A binder at this site has to cover a mostly greasy surface, made of short helices, a strand and loops, while also satisfying a glutamate and exposed backbone groups that would otherwise bond to water. The target is a GAF domain-containing protein from Burkholderiales, and the binder is a nanobody. Everything said here about structure and binding comes from computed predictions, not measurements.

Target sequence: MNTQKLDQLRAILRESGIDEGLKFLNELTDHRYTAVYRLHDSVLKNLALYDKAGEVKPEYLAEVPLDVSFCQFVLRDGKFLTSDSARDERLDGHPYKGVMMAYHGVPVSDQRGQLVGTLCHFDLVERNLSDDNYQLLQQAGVVLRDFLATD

Starting nanobody: QVQLQESGGGLVMTGGSLRLSCAVSGRTSDIIRLAWFRQAPGKEREFVSGMYWFPGKTYSADSVKDRFTISRDKTKNTVYLQMNSLKPEDTAVYYCAAVRRLSPSKELKPSEIDYWGQGTQVTVSS

The predicted pose of the binder on its target:
């Protein structure tokens, strides 16, 4: 039940922090990565990333220009979901079509409802996200507003 | 730190073939794209062929796209440029190049390159 998983996520975030929260979300999916990005001056800066493979985060995942990201569509449209970007005509002409293969992203807002970032599952191979796990991700994006650093 | 070491250059007759290699070492996890450039005498370095490190998607300049193929051997961290149907106009120093940052450009520009190899000479004679 998503209500139980959301309660588990809140407890993990409170007791263990955002990295363990992302691990919890990621382990419900086959996606390699689960991450939170914050928009700052047209760059998405990674606040946290869980890599199922446990590798060192490369620089290209730490800071992503908005115009080459799939996050731009999340911020514009309220979500962006693609299981196979190579076949996704919405990405025609995009330099990372067929490179970032799977992306399932939702917005993160601040306390005033301002869109400040994204929460996403992504992978370099095709991945599906179930409707239940999409709803959980969307709800997790709302929960995260209470656990992001304030100014 | 990423190191790039080219090999396979040499003298070849018009119509011949040559295969360049680029051994990639160091923190290869920082690389997002790798490319071959070339510089003919008196000219600027120009893009020849490139690939995304993952999943291996490639792009080539129009002037070589039917004759040159970039490829990768993941087990050896080695990138190749197979050059077929060589012409005197292909004479140049060929450079292996890598970047660690995302670029909106399909053909990488020299100014975007984070790491260069030393280059290998290819000479195509009549």
């Amino acid at each position: 039940m998503n209500t139980q998983k959301l309660d588990q996520l809140r407890a993990i975030l409170r007791e263990s922090g955002i990295d363990e929260g992302l691990k919890f979300l990621n382990e419900l999916t086959d996606h390699r990565y689960t991450a939170v990005y914050r928009l700052h001056d047209s760059v998405l800066k990674n606040l946290a990333l869980y890599d199922k493979a446990g590798e060192v985060k490369p620089e290209y995942l730490a800071e992503v220009p908005l115009d080459v990201s799939f996050c731009q569509f999340v911020l514009r449209d309220g979500k962006f979901l693609t299981s196979d970007s190579a076949r996704d005509e919405r990405l025609d002409g995009h330099p990372y079509k067929g490179v970032m293969m799977a992306y399932h992203g939702v917005p993160v807002s601040d306390q005033r409802g301002q869109l400040v970032g994204t929460l996403c599952h992504f992978d370099l191979v095709e991945r599906n996200l179930s409707d239940d796990n999409y709803q959980l991700l969307q709800q997790a994006g709302v929960v995260l507003r209470d656990f992001l650093a304030t100014d | 730190q990423v190191q790039l070491q080219e090999s396979g250059g040499g003298l070849v007759m018009t119509g011949g073939s040559l295969r360049l290699s680029c051994a990639v070492s160091g923190r290869t996890s920082d690389i997002i794209r790798l490319a071959w450039f070339r510089q003919a005498p008196g000219k600027e370095r120009e893009f020849v062929s490139g690939m995304y490190w993952f999943p291996g998607k490639t792009y080539s300049a129009d002037s070589v796209k039917d004759r040159f193929t970039i490829s990768r051997d993941k087990t050896k961290n080695t990138v190749y440029l197979q050059m077929n149907s060589l012409k005197p106009e292909d004479t140049a120093v060929y450079y292996c190049a890598a970047v660690r940052r995302l670029s909106p450009s399909k053909e990488l520009k020299p100014s975007e390159i984070d790491y260069w190899g030393q280059g290998t000479q290819v000479t195509v004679s009549s």

Residues are numbered sequentially along each chain, without an antibody numbering scheme. The binder's CDR1 loop meets target E59 and Y60, its CDR2 meets the P95 to V99 loop and L124, and its CDR3 reaches E59, Y60, V64, P65, V68 and Y96. Each trial mutates the parent sequence, meaning the best design so far, and is compared with it. Mutations always refer to the binder and come in pairs, so neither can take sole credit or blame.

What happens to predicted binding in the F54->P + K106->R variant? F54 in CDR2 rests against target L124, while K106 in CDR3 has no lasting contact. Predicted binding goes up, and this variant becomes the parent sequence. P54 still meets L124, and R106 stays free of the target. Proline may stiffen the loop, but the contacts do not explain the gain.

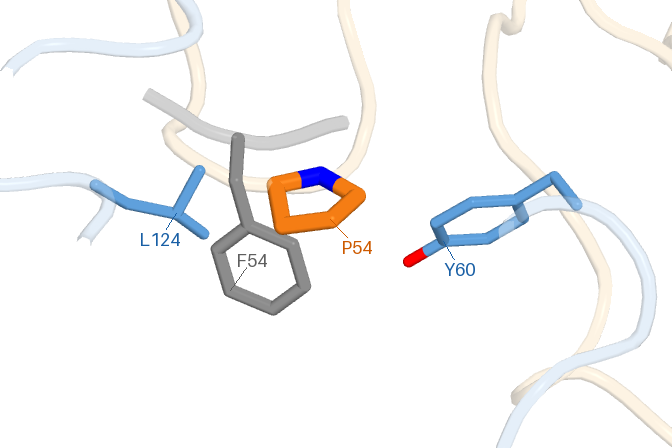
F54->P near target Y60 and L124, with the old side chain in gray, the new one in orange and target residues in blue. Each close-up shows one of several predicted models, with close polar atoms joined by dashes; the description keeps to bonds found in a majority of the models.

How would modelled binding shift with S29->L + I32->L? In CDR1, S29 grazes target P58 and Y60, and I32 leans on Y60. Binding is predicted to weaken sharply, and no reliable binding position emerges. Leucine adds bulk at 29 and moves the branch point at 32, either of which might disturb the fit around Y60.

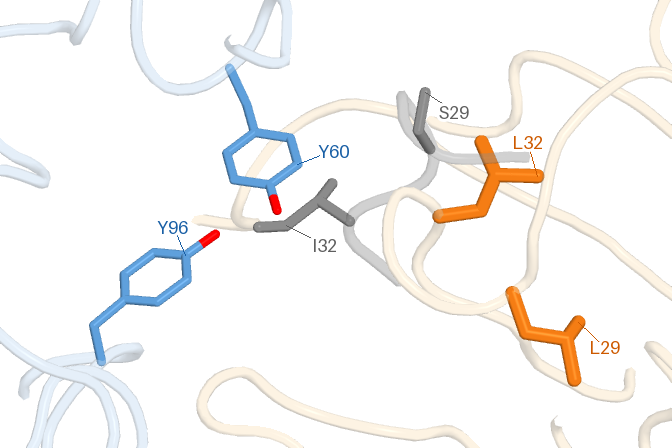
S29->L + I32->L laid onto the parent's pose, with target Y60 and Y96.

Is the R27->F + S105->L variant expected to outperform the parent sequence? R27 in CDR1 brushes target V56, and S105 in CDR3 holds no steady contact. No, it is predicted to underperform badly, with its placement uncertain. Such sparse contacts cannot explain the loss, though greasy replacements for polar residues may alter the loops themselves.

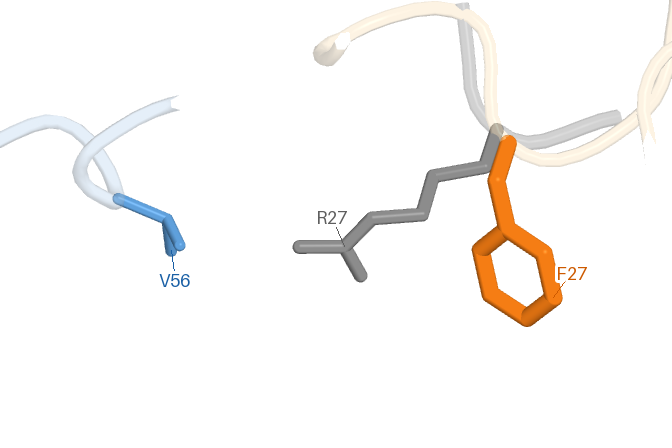
R27->F laid onto the parent's pose, with target V56.

Does I31->F + I32->W improve predicted recognition of the target? Both CDR1 isoleucines meet target Y60, I31 only lightly. No, predicted recognition is much worse, and the complex is poorly defined. Two adjacent aromatic side chains may be too bulky to fit beside Y60.

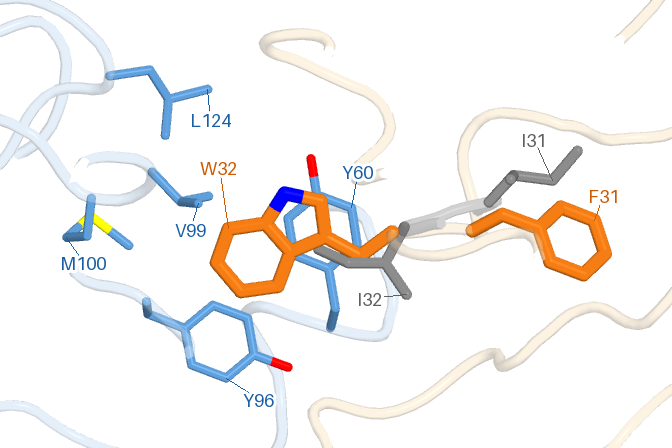
I31->F + I32->W with target Y60, Y96, V99, M100 and L124.

What becomes of computed binding with Y52->V + P54->Y? In CDR2, Y52 hydrogen-bonds to the backbone of target P95 and lies against Y96 and V99, while P54 touches L124. Predicted binding falls steeply, and the model cannot place the binder with confidence. Valine has neither tyrosine's reach nor its hydroxyl, and replacing the proline may loosen the loop.

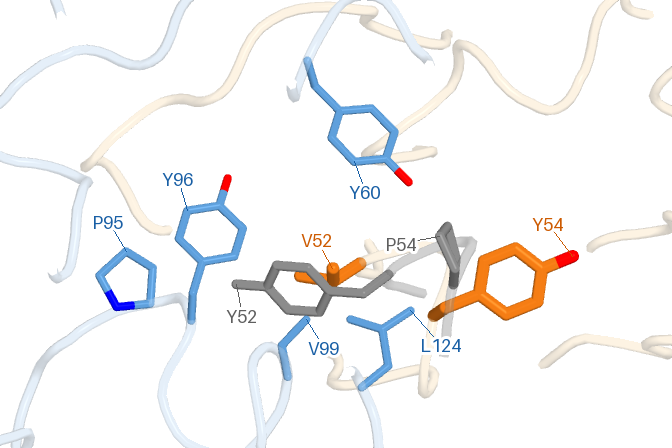
Y52->V + P54->Y with target Y60, P95, Y96, V99 and L124.

How would predicted binding respond to I31->Y + P104->W? I31 skims target Y60, and P104 in CDR3 sits against V68 in the starting design. Binding is expected to weaken greatly, with no dependable arrangement of the two chains. Tryptophan removes proline's backbone constraint, and both new rings may crowd the interface.

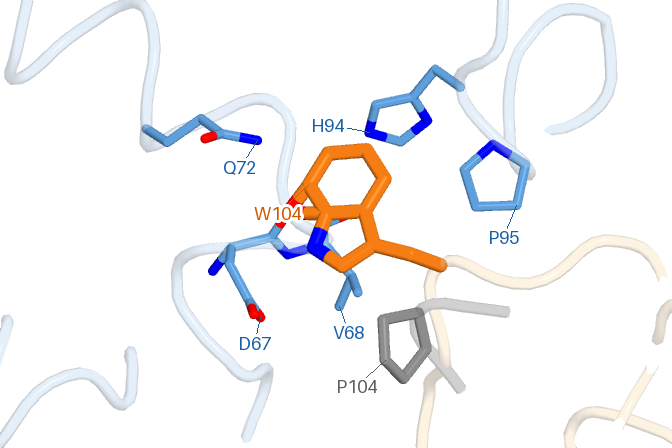
P104->W with target D67, V68, Q72, H94 and P95.

Is the D30->F + Y52->W variant predicted to bind better than the parent sequence? D30 in CDR1 hydrogen-bonds to the backbone of target E59, despite their shared negative charge, and Y52 bonds to P95 while touching Y96 and V99. No, it is predicted to underperform, and its position is unresolved. Phenylalanine removes the charge conflict but has no hydrogen-bonding side chain, and tryptophan probably cannot reproduce tyrosine's geometry.

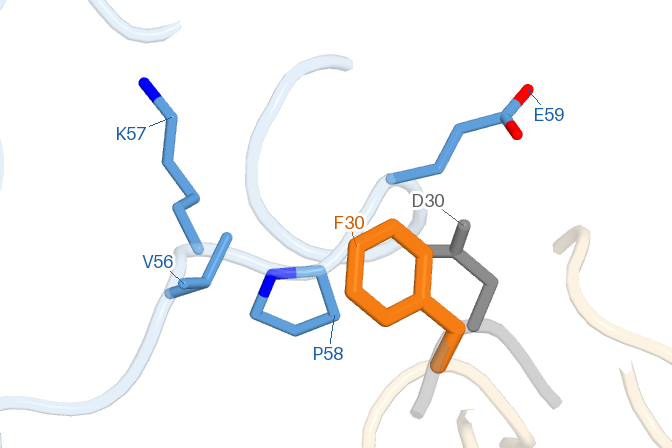
D30->F with target V56, K57, P58 and E59.

Does D30->S + R100->E confer better recognition in the model? Both residues engage target E59, D30 through its backbone and R100, in CDR3, through a salt bridge. No, modelled recognition worsens severely, leaving no trustworthy complex. Glutamate at 100 would turn attraction into repulsion, which plausibly outweighs any relief from removing the charge at 30.

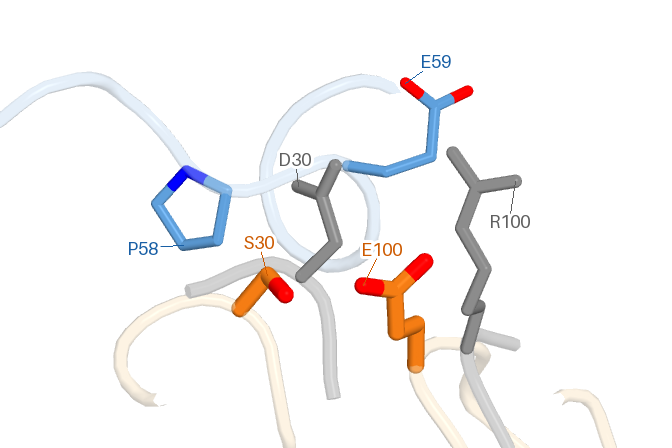
D30->S + R100->E with target P58 and E59.

What happens to modelled binding in the I32->V + S103->A variant? I32 leans on target Y60, and S103 in CDR3 now only brushes V68, P95 and Y96. Binding is expected to go up, and both mutations enter the parent sequence. V32 keeps the Y60 contact, and the backbone of A103 hydrogen-bonds to Y96, as S103 did in the starting design. Slightly smaller side chains may let the loops settle closer.

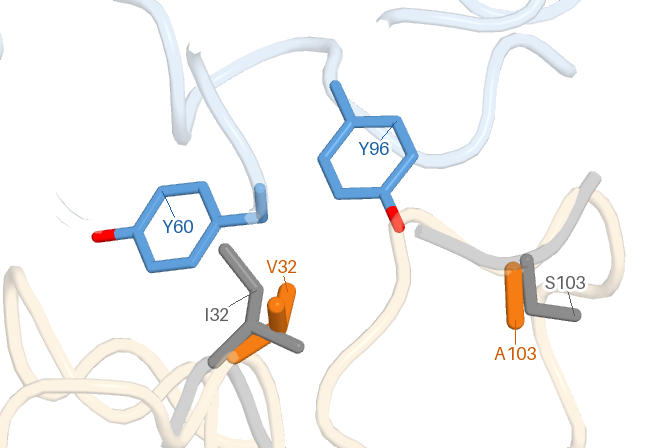
I32->V + S103->A with target Y60 and Y96.

How would predicted binding shift if the binder took on Y52->N + R100->Y? Y52 holds target P95, Y96 and V99, and R100 pairs with E59. Binding is expected to weaken a great deal, and the binder finds no convincing position. Asparagine can hydrogen-bond but is probably too short to stand in for tyrosine, and a neutral residue at 100 cannot form a salt bridge.

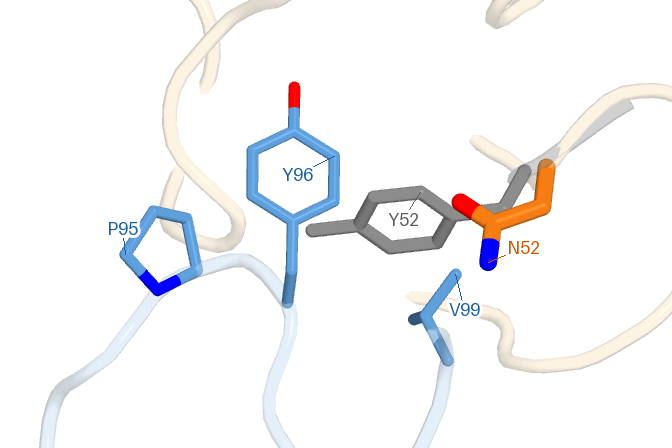
Y52->N laid onto the parent's pose, with target P95, Y96 and V99.

Is the Y52->F + L102->M variant expected to outperform the parent sequence? Y52 bonds to the target's P95 backbone and touches Y96 and V99, while L102 in CDR3 nestles among Y60, V64 and Y96. No, it is predicted to do far worse. F52 and M102 keep those nonpolar contacts, but the hydrogen bond to P95 disappears. This points to tyrosine's hydroxyl, although methionine's greater flexibility could also carry a cost.

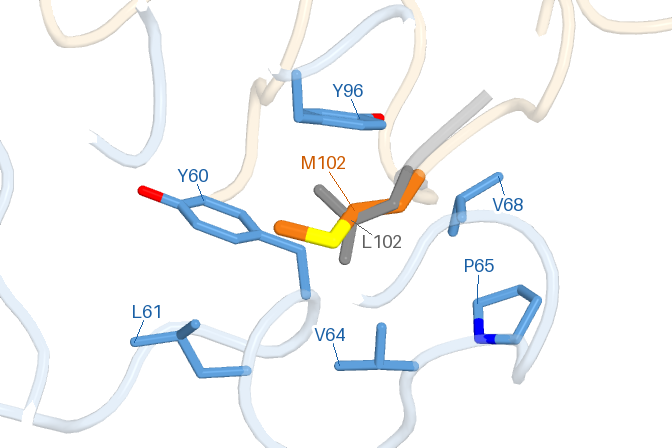
L102->M with target Y60, L61, V64, P65, V68 and Y96.

Does I31->D + R100->N improve modelled recognition? I31 grazes target Y60, and R100 makes the salt bridge to E59. No, predicted recognition drops sharply, and the binder docks differently. D31 forms a salt bridge with target R32 and touches L124, while N100 hydrogen-bonds to target Y33 and, through its backbone, to Y60, which it also lies against. These new contacts apparently fail to make up for the original arrangement.

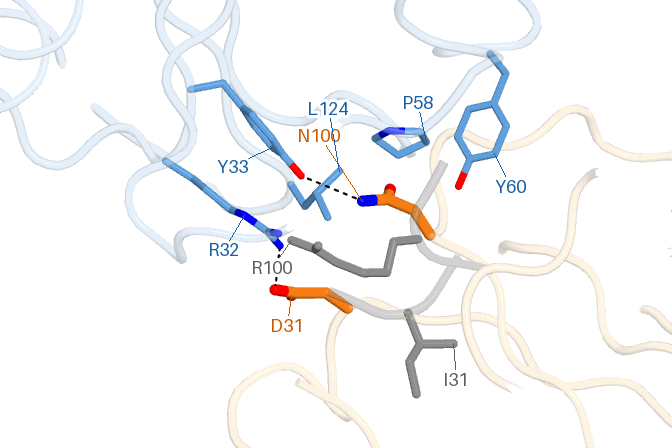
I31->D + R100->N, with the old binder laid onto the new pose, near target R32, Y33, P58, Y60 and L124.

What does L102->P + A103->S do to predicted binding? L102 sits among target Y60, V64 and Y96, and the A103 backbone bonds to Y96. Computed binding goes far down, with no well-supported complex. Serine at 103 was tolerated in earlier parents, so suspicion falls on proline, which would fill less of the greasy patch and constrain the loop.

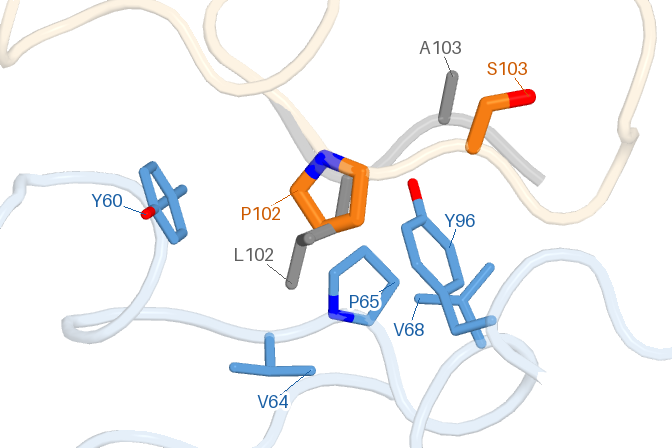
L102->P + A103->S laid onto the parent's pose, with target Y60, V64, P65, V68 and Y96.

How would modelled binding change with P55->K + K57->S? In CDR2, P55 rests on target V99 and K57 on G98. Binding is predicted to weaken. K55 spreads over target G98, V99 and M101 and hydrogen-bonds to the L124 backbone, but S57 only skims V99. Elsewhere, binder R33 gains a hydrogen bond to target Y96, and P54 leaves L124. The additions may not repay the lost reach of lysine at 57.

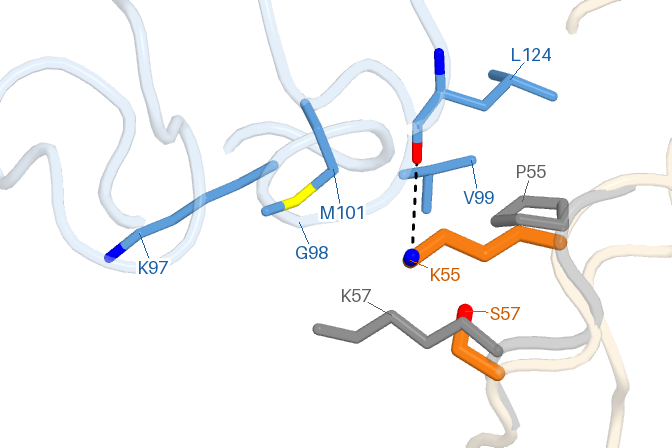
P55->K + K57->S with target K97, G98, V99, M101 and L124.

Is the P55->V + S105->T variant expected to outperform the parent sequence? P55 rests on target V99, and S105 brushes P95. Yes, it is predicted to bind better, and it becomes the parent sequence. V55 takes over the L124 contact from P54, T105 still just brushes P95, and binder R33 gains a hydrogen bond to target Y96. That bond also appeared in the previous, lower-ranked variant, so it does not guarantee a gain. Valine may help by offering L124 a compact nonpolar partner while binder K57 stays in place.

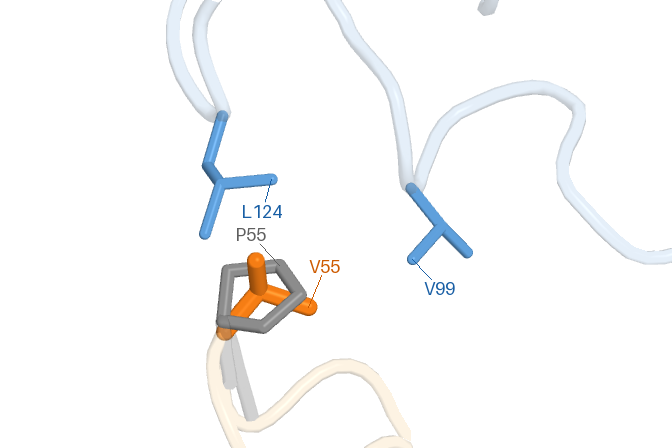
P55->V with target V99 and L124.

Does V32->L + A103->F confer improved recognition in the model? V32 touches target Y60, and the A103 backbone bonds to Y96. No, predicted recognition worsens. Both interactions survive, binder V55 adds a contact with target V99, and binder L102 and P104 both reach target V68. Binder D30 also moves clear of the charge on target E59. The contacts do not explain the decline, though the larger side chains may strain the loops.

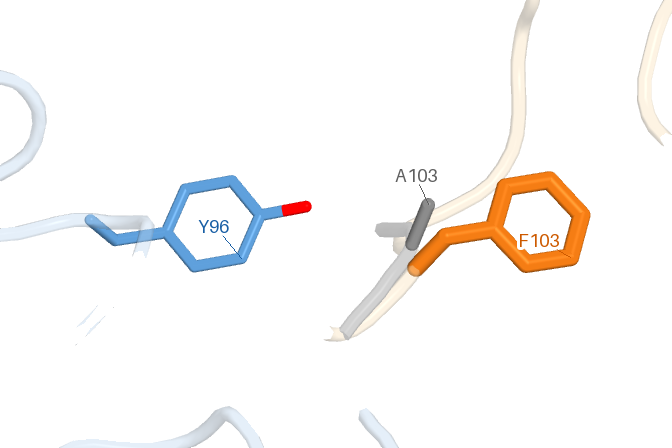
A103->F with target Y96.

What happens to computed binding in the D30->R + L102->W variant? D30 lies against target E59 and bonds to its backbone, while L102 meets Y60, V64 and Y96. Predicted binding plunges, and the binder's placement becomes unreliable. Arginine could complement the charge of E59, but it may forfeit the backbone bond, and tryptophan may overfill the space that leucine occupies.

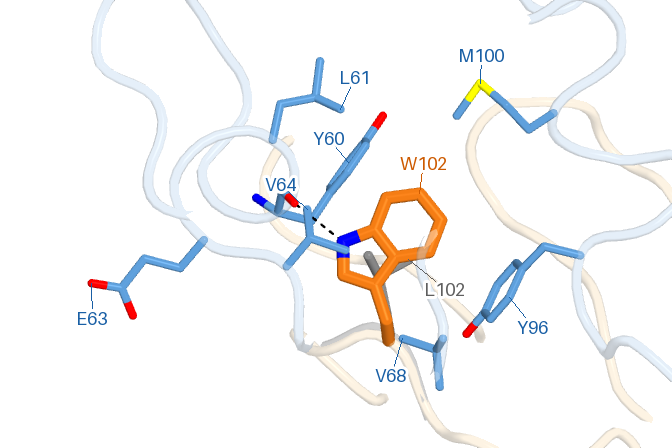
L102->W with target Y60, L61, E63, V64, V68, Y96 and M100.

How would predicted binding shift with L102->F + T105->I? L102 sits among target Y60, V64 and Y96, and T105 grazes P95. Binding is expected to weaken greatly, with no clear docking position. Phenylalanine is greasy like leucine, but its flat, larger ring may fit poorly here. Isoleucine at 105 could also contribute.

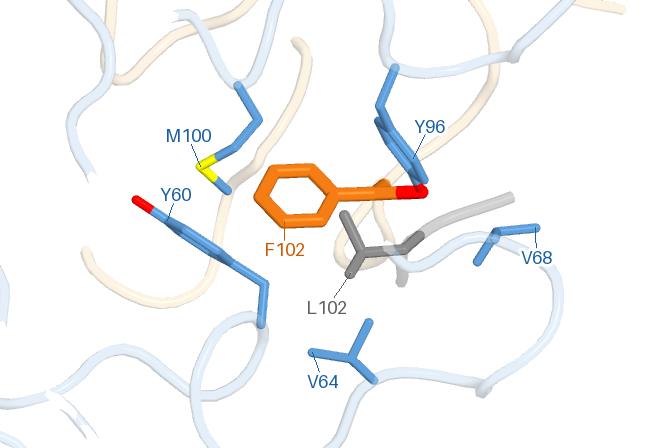
L102->F with target Y60, V64, V68, Y96 and M100.

The best design overall carries I32->V + F54->P + P55->V + S103->A + S105->T + K106->R. It is predicted to bind far better than the starting nanobody, with moderate confidence in the modelled interface.

Final sequence: QVQLQESGGGLVMTGGSLRLSCAVSGRTSDIVRLAWFRQAPGKEREFVSGMYWPVGKTYSADSVKDRFTISRDKTKNTVYLQMNSLKPEDTAVYYCAAVRRLAPTRELKPSEIDYWGQGTQVTVSS

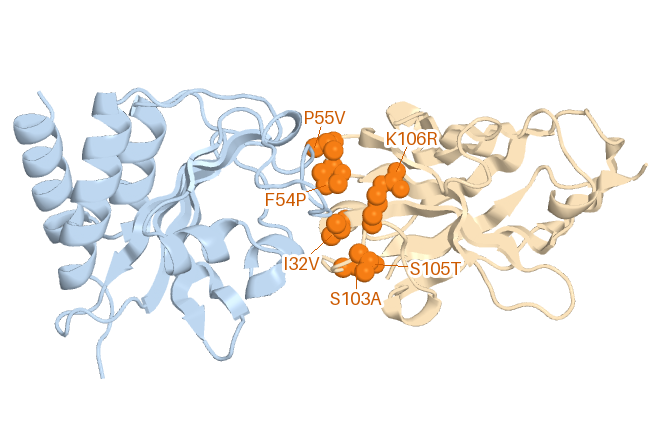
The final complex, with the target in pale blue, the binder in pale orange and the side chains that differ from the start as orange spheres.

For this target, the predictions favor a binder that keeps three anchors: tyrosine at 52 to bond to the target's P95 backbone and cover Y96 and V99, arginine at 100 to pair with E59, and leucine at 102 to fit among Y60, V64 and Y96. Every variant that replaces one of them fares worse, though always alongside a second mutation. Polar support comes from binder D30 at the target's E59 backbone, binder K57 at the K97 backbone, and both binder R33 and the A103 backbone at Y96.

Around these anchors, the predictions favor compact side chains: valine at 32 and proline at 54 against target Y60, valine at 55 against L124, and alanine at 103. They argue against adding aromatic bulk to CDR1 or CDR3, putting large greasy residues at 105, removing the positive charge at 100, or giving up the hydroxyl at 52. A snug fit with the hydrogen bonds intact appears to matter more here than extra contacts.